# Nanobody design against ApaG

The binder, a nanobody, covers a patch of β-strands and adjoining loops on the protein ApaG from Bacteroidota. This surface mixes aromatic and aliphatic side chains with several arginines.

Target sequence: MNTLITHDIRVSVTPTYRPDHSNPEQGRYVFSYEIIIENLGAEEVRLMRRHWLIQDATGFVREVEGEGVIGQQPVLLPGEKHQYASWCPLDTEIGRMNGTYLMRRETDLSEFKVGIPEFYLIAPYLLN

Starting binder: EVQLVESGGGLVQPGGSLRLSCAASGFSMRRYAMSWVRQAPGKGLEWIGRIDVIEDTDYNPSLKSLVTISRDNSKNTLYLQMNSLRAEDTATYYCAKDREEGGDGYSNLENLDYWGQGTTVTVSS

The predicted pose of the binder on its target:
């Protein structure tokens, strides 16, 4: 689990290889990841957008950006957490993800970026 | 060739239940998130919900109590169970394939690259 704190928002990420949804013989490697976002600050915030960079072992990078996470723009009161899981397909057995959330303070509607800690996507059978 | 064929629509009384099916061909359904979308007469598209690659479901909050999405990957078939139907649920119902994407990555309609022709549900006494 990797953790990063930005502007009093804690983001923690735990990736897991999914052999049940992967097919190595066809070059398909699926990972899930669980994210915990915690508001350590004193103000209500809303997650507005996410921005991901996803890199495979060949160096190919794809970018994903859009509103919310998994169809939601969660609101976090001071001390609240939001937890969700998602998935990432790769064409290689190893890759990495990093990114940001765009957050909004609901008290004055100001926006700020929150870092998502970089994490590696590694098929566990490579760890002989 | 990717094809999606919805079935199971028809006339149903208010308060009734209906299960729609979507048969997929030309791709392995287990590799993609799949969605249900509907369009009432004269209205815009309304996203109903999705089942993703790791089998988690996510629903339009206004419809969450009425619908359940499931799939059978061995039959390459997606299902929509609808309960307690009302006249306002009269619509054409579409299944749609999400493109293979990660990164939390759905606005509700923008990732849908292939659509079926739809099946019509009419809720009327």
């Amino acid at each position: 689990m990797n953790t990063l704190i930005t502007h009093d928002i804690r983001v923690s990420v735990t990736p897991t290889y999914r052999p049940d949804h992967s097919n190595p013989e066809q070059g398909r490697y699926v990972f899930s990841y669980e994210i915990i976002i915690e508001n350590l600050g004193a103000e209500e915030v809303r997650l507005m957008r996410r921005h991901w960079l996803i890199q495979d072992a060949t160096g190919f990078v794809r970018e994903v950006e859009g509103e919310g996470v998994i169809g939601q723009q969660p609101v976090l009161l001071p001390g609240e957490k939001h937890q969700y899981a998602s998935w990432c397909p790769l064409d290689t057995e190893i890759g990495r993800m990093n990114g940001t959330y765009l957050m909004r303070r609901e008290t004055d509607l100001s926006e700020f970026k929150v870092g998502i800690p970089e994490f590696y996507l590694i098929a566990p059978y490579l760890l002989n | 060739e990717v094809q999606l064929v919805e079935s199971g629509g028809g006339l149903v009384q208010p308060g009734g239940s209906l299960r729609l099916s979507c048969a997929a061909s030309g791709f392995s359904m287990r590799r993609y998130a799949m969605s249900w979308v509907r369009q009432a007469p004269g209205k815009g598209l309304e996203w109903i919900g999705r089942i993703d690659v790791i089998e988690d479901t996510d629903y339009n909050p206004s419809l969450k109590s009425l619908v359940t999405i499931s799939r059978d990957n061995s039959k390459n078939t997606l299902y929509l169970q609808m309960n307690s139907l009302r006249a306002e649920d009269t619509a054409t119902y579409y299944c749609a394939k999400d493109r293979e994407e990660g990164g939390d990555g759905y606005s509700n309609l923008e990732n849908l690259d292939y659509w079926g022709q739809g099946t019509t549900v009419t809720v009327s006494s």

None of these binders has been made or assayed, so all structures and outcomes are computed. Numbering is sequential along each chain and follows no antibody scheme. Every change is in the binder, and each variant is compared with the reference, the best design so far.

## Variant 1

With Arg50→Trp, Glu55→Ser, Glu100→Tyr and Gly103→Glu, predicted affinity falls sharply, and the starting design remains the reference.

In the reference, binder Glu100 forms a salt bridge with target Arg28, while the backbone of binder Gly103 hydrogen-bonds to target Arg50 and Trp87. Tyrosine cannot keep that salt bridge, but the variant has no reliable pose to show which change matters.

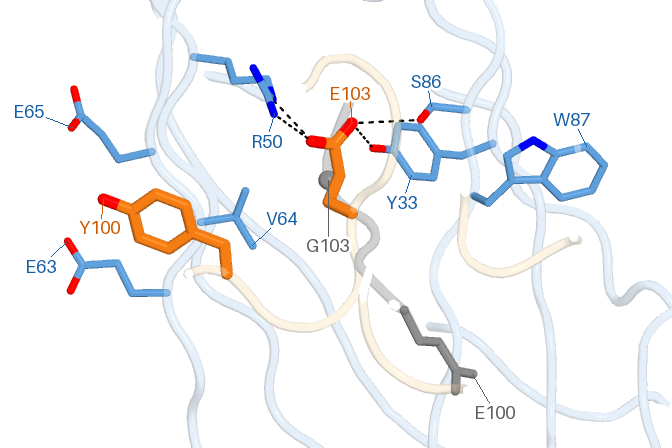
Gly103→Glu and Glu100→Tyr near target Arg50, Val64 and Trp87, with old side chains gray, new ones orange and target residues blue. Here and below, any dashes link polar atoms that lie close in one sampled model; the text follows the consensus of the predictions, so the two can differ.

## Variant 2

The combination of Arg30→Gly, Arg31→Asn, Asp56→Ile and Tyr106→Asp ranks higher and becomes the reference.

In CDR1, Arg31 holds a positive charge close to target Arg28. Asn31 keeps the packing and backbone hydrogen bond there, removes the repulsion and adds another hydrogen bond. Gly30 removes a second, loosely engaged arginine, and Ile56 gains nonpolar contact with target Ala85. These gains may outweigh the loss of Tyr106's hydrogen bonds to target Gly71 and Trp87, although no single change can take the credit.

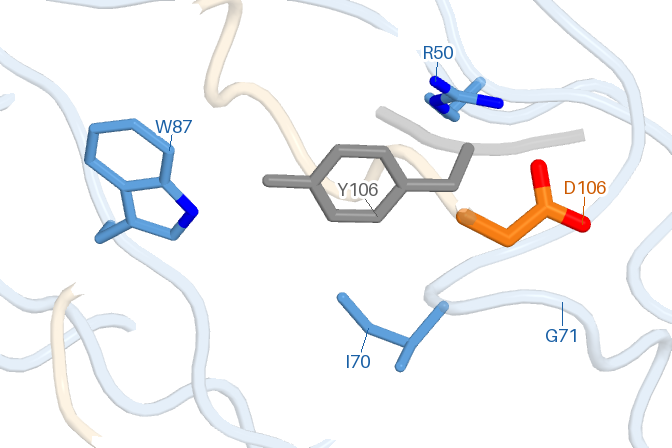
Tyr106→Asp beside target Ile70, Gly71 and Trp87.

## Variant 3

Together, Val53→Asn, Ile54→Tyr and Asp104→Tyr make a far poorer predicted binder.

Asp104 of CDR3 sits in a pocket, hydrogen-bonded to target Tyr33, Trp52, Tyr84 and Ser86. Tyrosine is probably too large for this site and lies instead against target Ile54, Arg62, Val64, Cys88 and Pro89. The binder shifts, and its position 53 loses steady contact, including a backbone hydrogen bond to target His21.

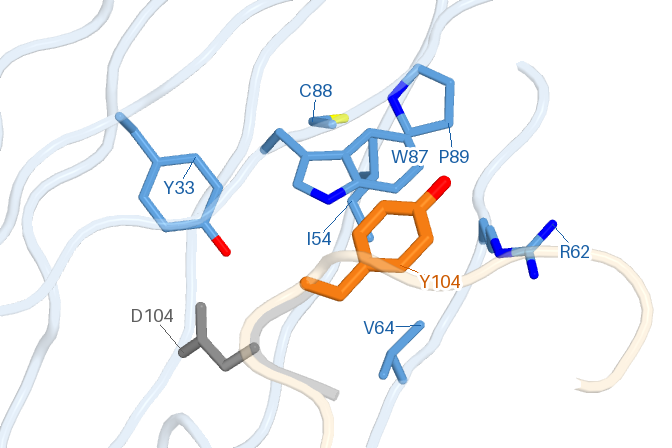
Asp104→Tyr with target Tyr33, Ile54, Arg62 and Val64.

## Variant 4

A variant carrying Glu55→Gly, Ile56→Asp, Gly103→Pro and Leu109→Ile ranks lower.

Pro103 reaches a hydrophobic patch formed by target Trp52, Ile54, Cys88 and Met97. However, proline has no amide hydrogen, which may explain the lost backbone pairing with target Trp87. The pose moves, and the two CDR2 changes give up packing against target His21 and Ala85.

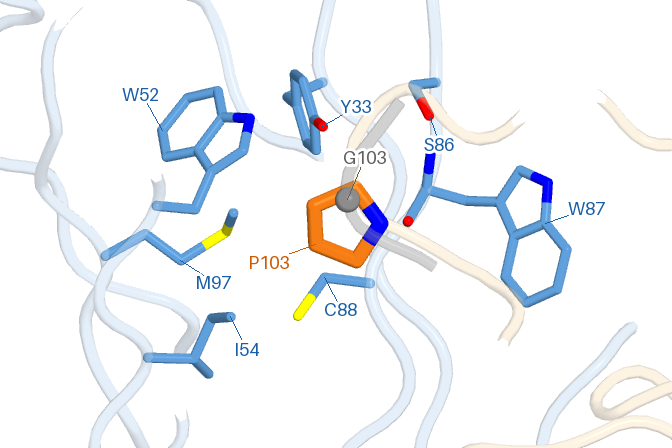
Gly103→Pro near target Trp52, Ile54, Cys88 and Met97.

## Variant 5

After Asp58→Lys, Gly103→Met and Leu109→Ile, predicted affinity rises, and all three changes pass into the reference.

Met103 keeps glycine's backbone hydrogen bonds to target Arg50 and Trp87 while laying a flexible, nonpolar side chain against target Ile54, Val64 and Cys88. Lys58 donates a hydrogen bond to the backbone of target Ile70, a residue that Asp58 only grazes. Either gain could offset the hydrogen bonds lost from binder Glu101 to target Arg62 and from binder Asp104 to target Ser86. Position 109 makes no lasting contact before or after.

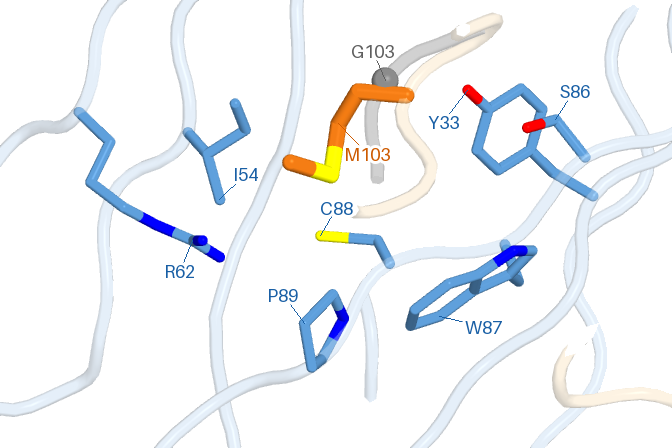
Gly103→Met beside target Ile54, Trp87 and Cys88.

## Variant 6

Introducing Ser28→Thr, Glu101→Arg, Met103→Pro and Asp106→Pro is computed to be highly unfavorable.

Pro103 again covers the hydrophobic patch without pairing with the backbone of target Trp87, and neighboring Asp104 loses its backbone hydrogen bond to target Tyr33. Pro106 gives up Asp106's packing against target Ile70 and Gly71. Two prolines may constrain CDR3 too tightly; the other changed positions have little or no contact.

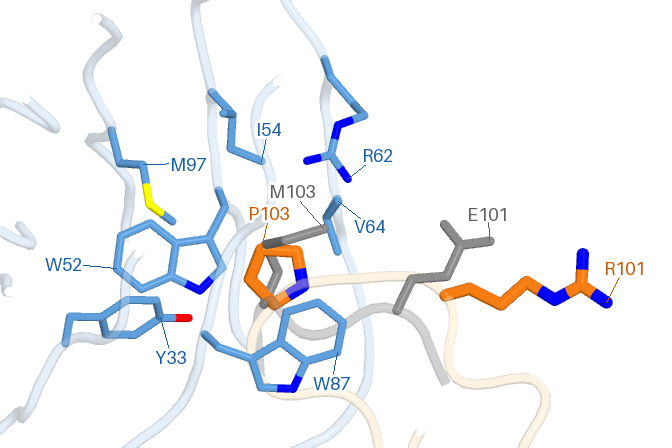
Met103→Pro and Glu101→Arg with target Trp52, Arg62 and Trp87.

## Variant 7

With Lys58→Phe, Asp104→Pro and Gly105→Val, the nanobody is predicted to bind much worse.

No dependable pose emerges, so the cause is uncertain. Proline cannot reproduce Asp104's side-chain hydrogen bonds to target Tyr33, Trp52 and Tyr84, nor can phenylalanine replace the bond from Lys58 to target Ile70.

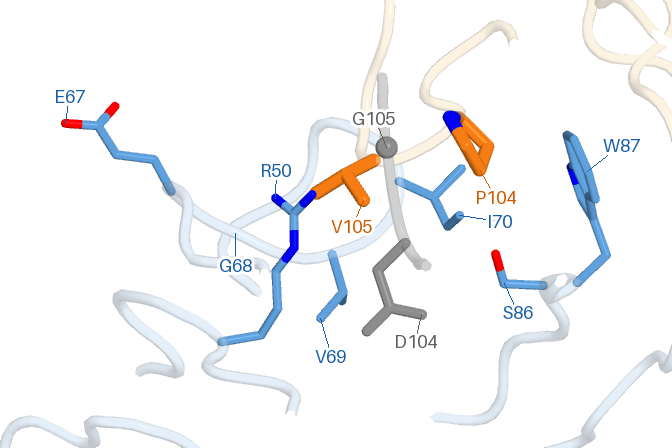
Asp104→Pro and Gly105→Val laid onto the reference pose, near target Arg50, Val69 and Ile70.

## Variant 8

Combining Glu55→Gly, Met103→Pro, Asp106→Pro and Asn108→Gly gives a design that ranks far lower.

The prolines of variant 6 recur, as do the lost backbone hydrogen bonds to target Trp87 and Tyr33. Gly55 also drops the contact with target His21. The repeated pattern casts suspicion on the prolines without separating their effects.

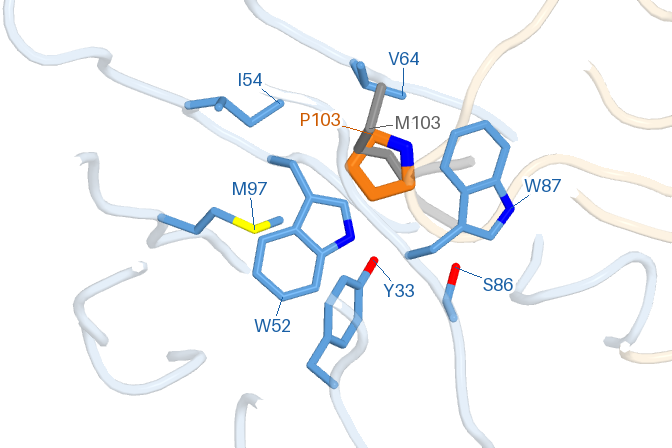
Met103→Pro among target Tyr33, Trp52, Ile54 and Trp87.

## Variant 9

Asp52→Met, Val53→Asp and Gly102→Thr yield a much poorer predicted binder.

In the reference, binder Asp52 and Val53 both rest against target Trp87, and Val53 also meets target Val30. A charge at position 53 plausibly suits this nonpolar spot badly, but the variant cannot be placed reliably enough to tell.

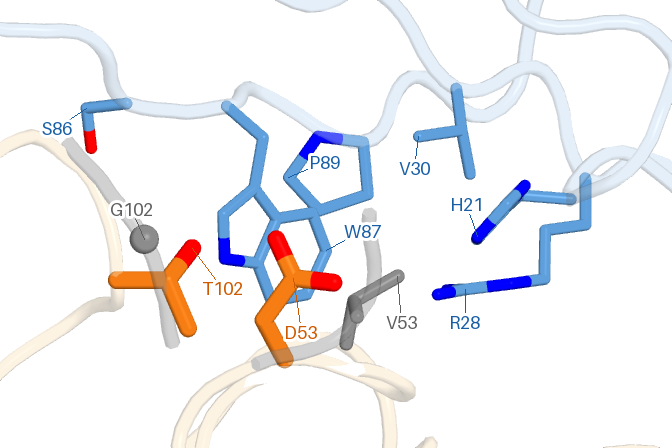
Val53→Asp and Gly102→Thr near target His21, Val30 and Trp87.

## Variant 10

When Asn31→Ser, Lys58→Arg, Gly102→Gln and Met103→Asp are made together, predicted affinity falls steeply.

The modelled pose is too uncertain to supply new contacts. One likely cost is placing a carboxylate where Met103 meets target Ile54, Val64 and Cys88, whose side chains offer little to compensate for burying a charge.

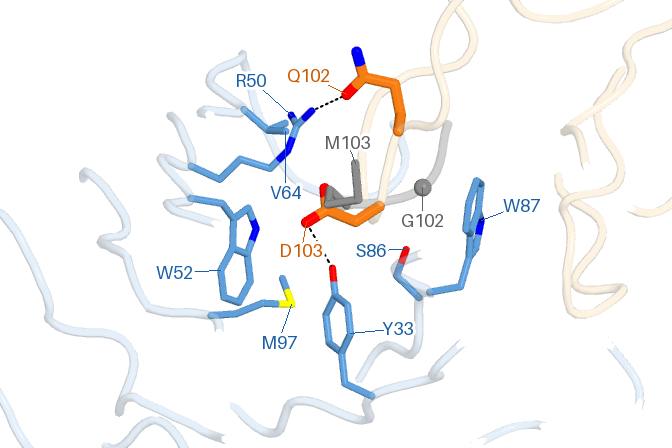
Met103→Asp and Gly102→Gln with target Trp52, Val64 and Trp87.

## Variant 11

The consecutive changes Gly102→Met, Met103→Tyr, Asp104→His and Gly105→Trp are computed to be strongly unfavorable.

They remove the carboxylate from the target's aromatic pocket and replace two flexible glycines with bulky residues. CDR3 may no longer fit against ApaG, though there is no trustworthy pose to confirm it.

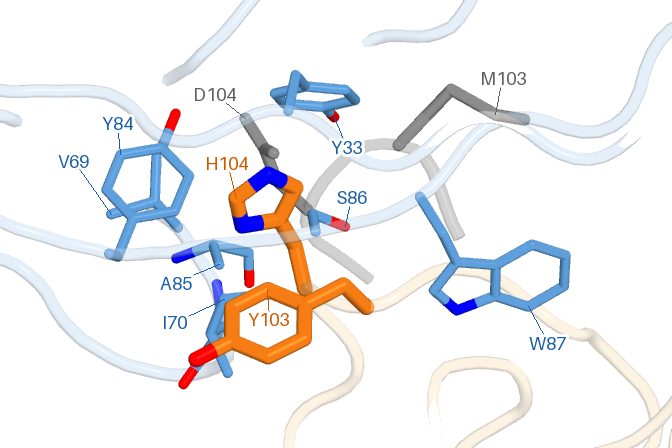
Met103→Tyr and Asp104→His overlaid on the reference pose, with target Tyr33, Tyr84 and Trp87.

## Variant 12

The design with Asn31→Gly, Ile54→Met, Gly102→Leu and Asp104→Glu ranks much lower.

Glu104 still hydrogen-bonds to target Tyr33, Trp52 and Tyr84, but its backbone bonds to target Tyr33 and Ser86 disappear. So do the bonds from binder Met103 to target Trp87 and from binder Lys58 to target Ile70. Glutamate's extra methylene may displace the loop. Other losses could contribute: Gly31 keeps only a backbone bond to target Arg28, and Met54 no longer rests on target His21.

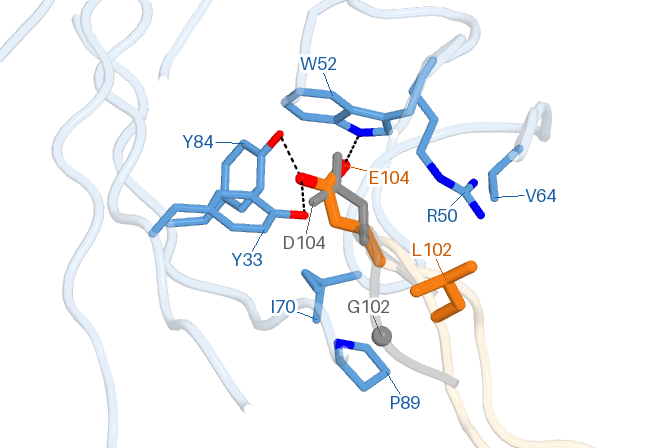
Asp104→Glu and Gly102→Leu with target Tyr33, Trp52, Val64 and Tyr84.

## Variant 13

Carrying Asn31→Asp, Glu55→Met, Ile56→Leu and Asp104→Ser, this variant is predicted to bind far worse.

Serine is shorter than aspartate and uncharged, so it probably cannot satisfy target Tyr33, Trp52 and Tyr84 at once. Without a credible pose, effects on the contacts with target Arg28, His21 and Ala85 remain unknown.

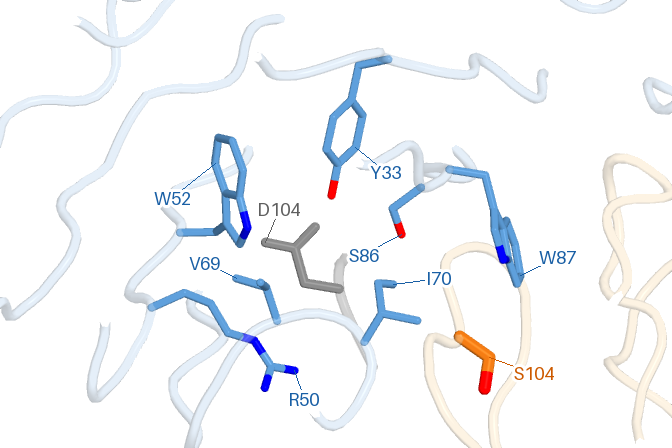
Asp104→Ser laid onto the reference pose, beside target Tyr33, Trp52 and Val69.

## Variant 14

Asn31→Arg, Lys58→Asp and Met103→Gly restore three starting residues, and predicted affinity falls a long way.

Positive charge returns beside target Arg28, the lysine's bond to target Ile70 is gone, and position 103 no longer covers target Ile54, Val64 and Cys88. Hydrogen bonds to target Arg62 and Ser86 reappear but evidently do not compensate. The result supports Asn31, Lys58 and Met103 as a group.

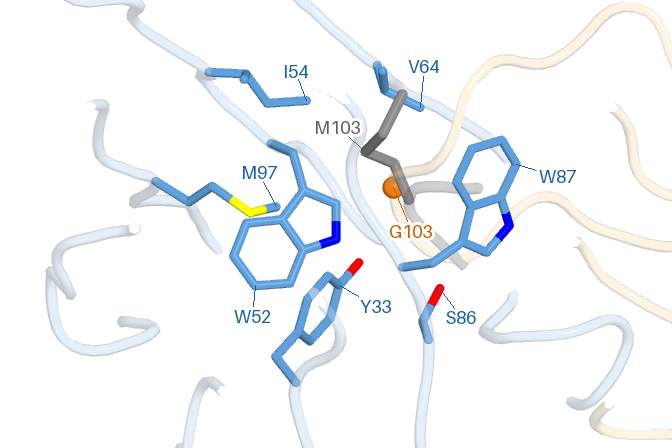
Met103→Gly near target Ile54, Val64 and Trp87.

## Variant 15

Making Ile54→Val, Met103→Phe and Asp106→Tyr produces a far poorer predicted binder.

Valine shortens a side chain that touches target Arg18, His21, Ser32 and Trp87, and a rigid phenyl ring may not fit where methionine does. Tyr106 makes several contacts in the starting design, so it is a less obvious cause. The pose is too uncertain to settle the question.

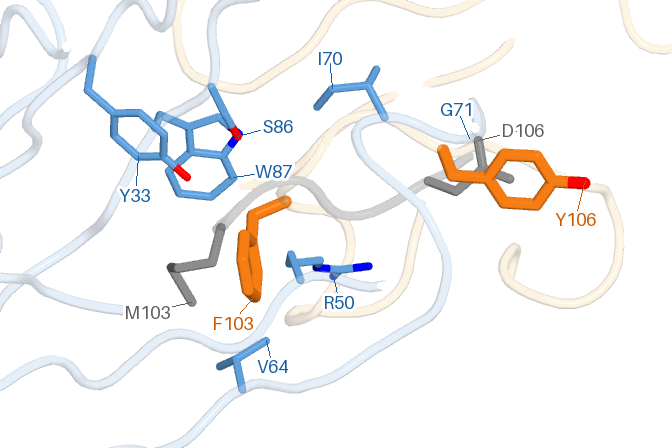
Met103→Phe and Asp106→Tyr overlaid on the reference pose, with target Val64, Ile70 and Trp87.

## What ApaG wants from a binder

The best design is variant 5, which ranks far higher than the start and has a moderately confident predicted interface. It carries Arg30→Gly, Arg31→Asn, Asp56→Ile, Asp58→Lys, Gly103→Met, Tyr106→Asp and Leu109→Ile.

Final binder: EVQLVESGGGLVQPGGSLRLSCAASGFSMGNYAMSWVRQAPGKGLEWIGRIDVIEITKYNPSLKSLVTISRDNSKNTLYLQMNSLRAEDTATYYCAKDREEGMDGDSNIENLDYWGQGTTVTVSS

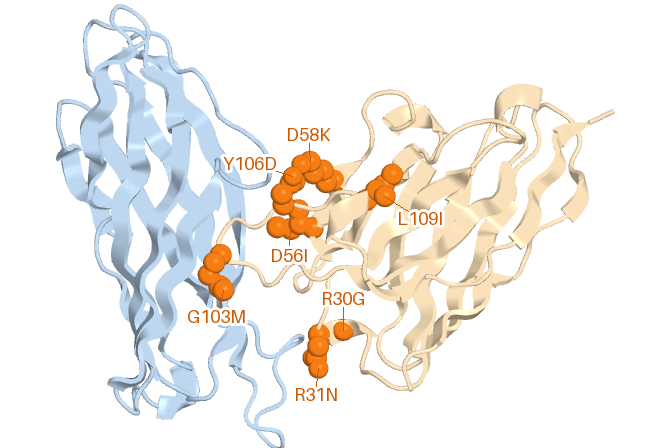
The final complex, with ApaG pale blue, the binder pale orange and side chains that differ from the start as orange spheres.

The predictions favor an interface centered on CDR3. Asp104 supplies a short carboxylate to the hydrogen-bond donors of target Tyr33, Trp52 and Tyr84. Beside it, flexible, nonpolar Met103 covers target Ile54, Val64 and Cys88 while preserving backbone pairing with target Trp87.

Around this center, they favor neutral, polar Asn31 next to target Arg28, and a long donor, Lys58, reaching the backbone of target Ile70. Aliphatic side chains at binder positions 53, 54 and 56 cover the surface around target Val30, Trp87 and Ala85.

Because every variant combines changes, the cautions for single positions are inferences. The predictions argue against replacing binder Asp104, putting proline, an acid or an aromatic ring at 103, placing proline at 106, enlarging Gly102 or Gly105, making position 53 polar, or setting a positive charge beside target Arg28.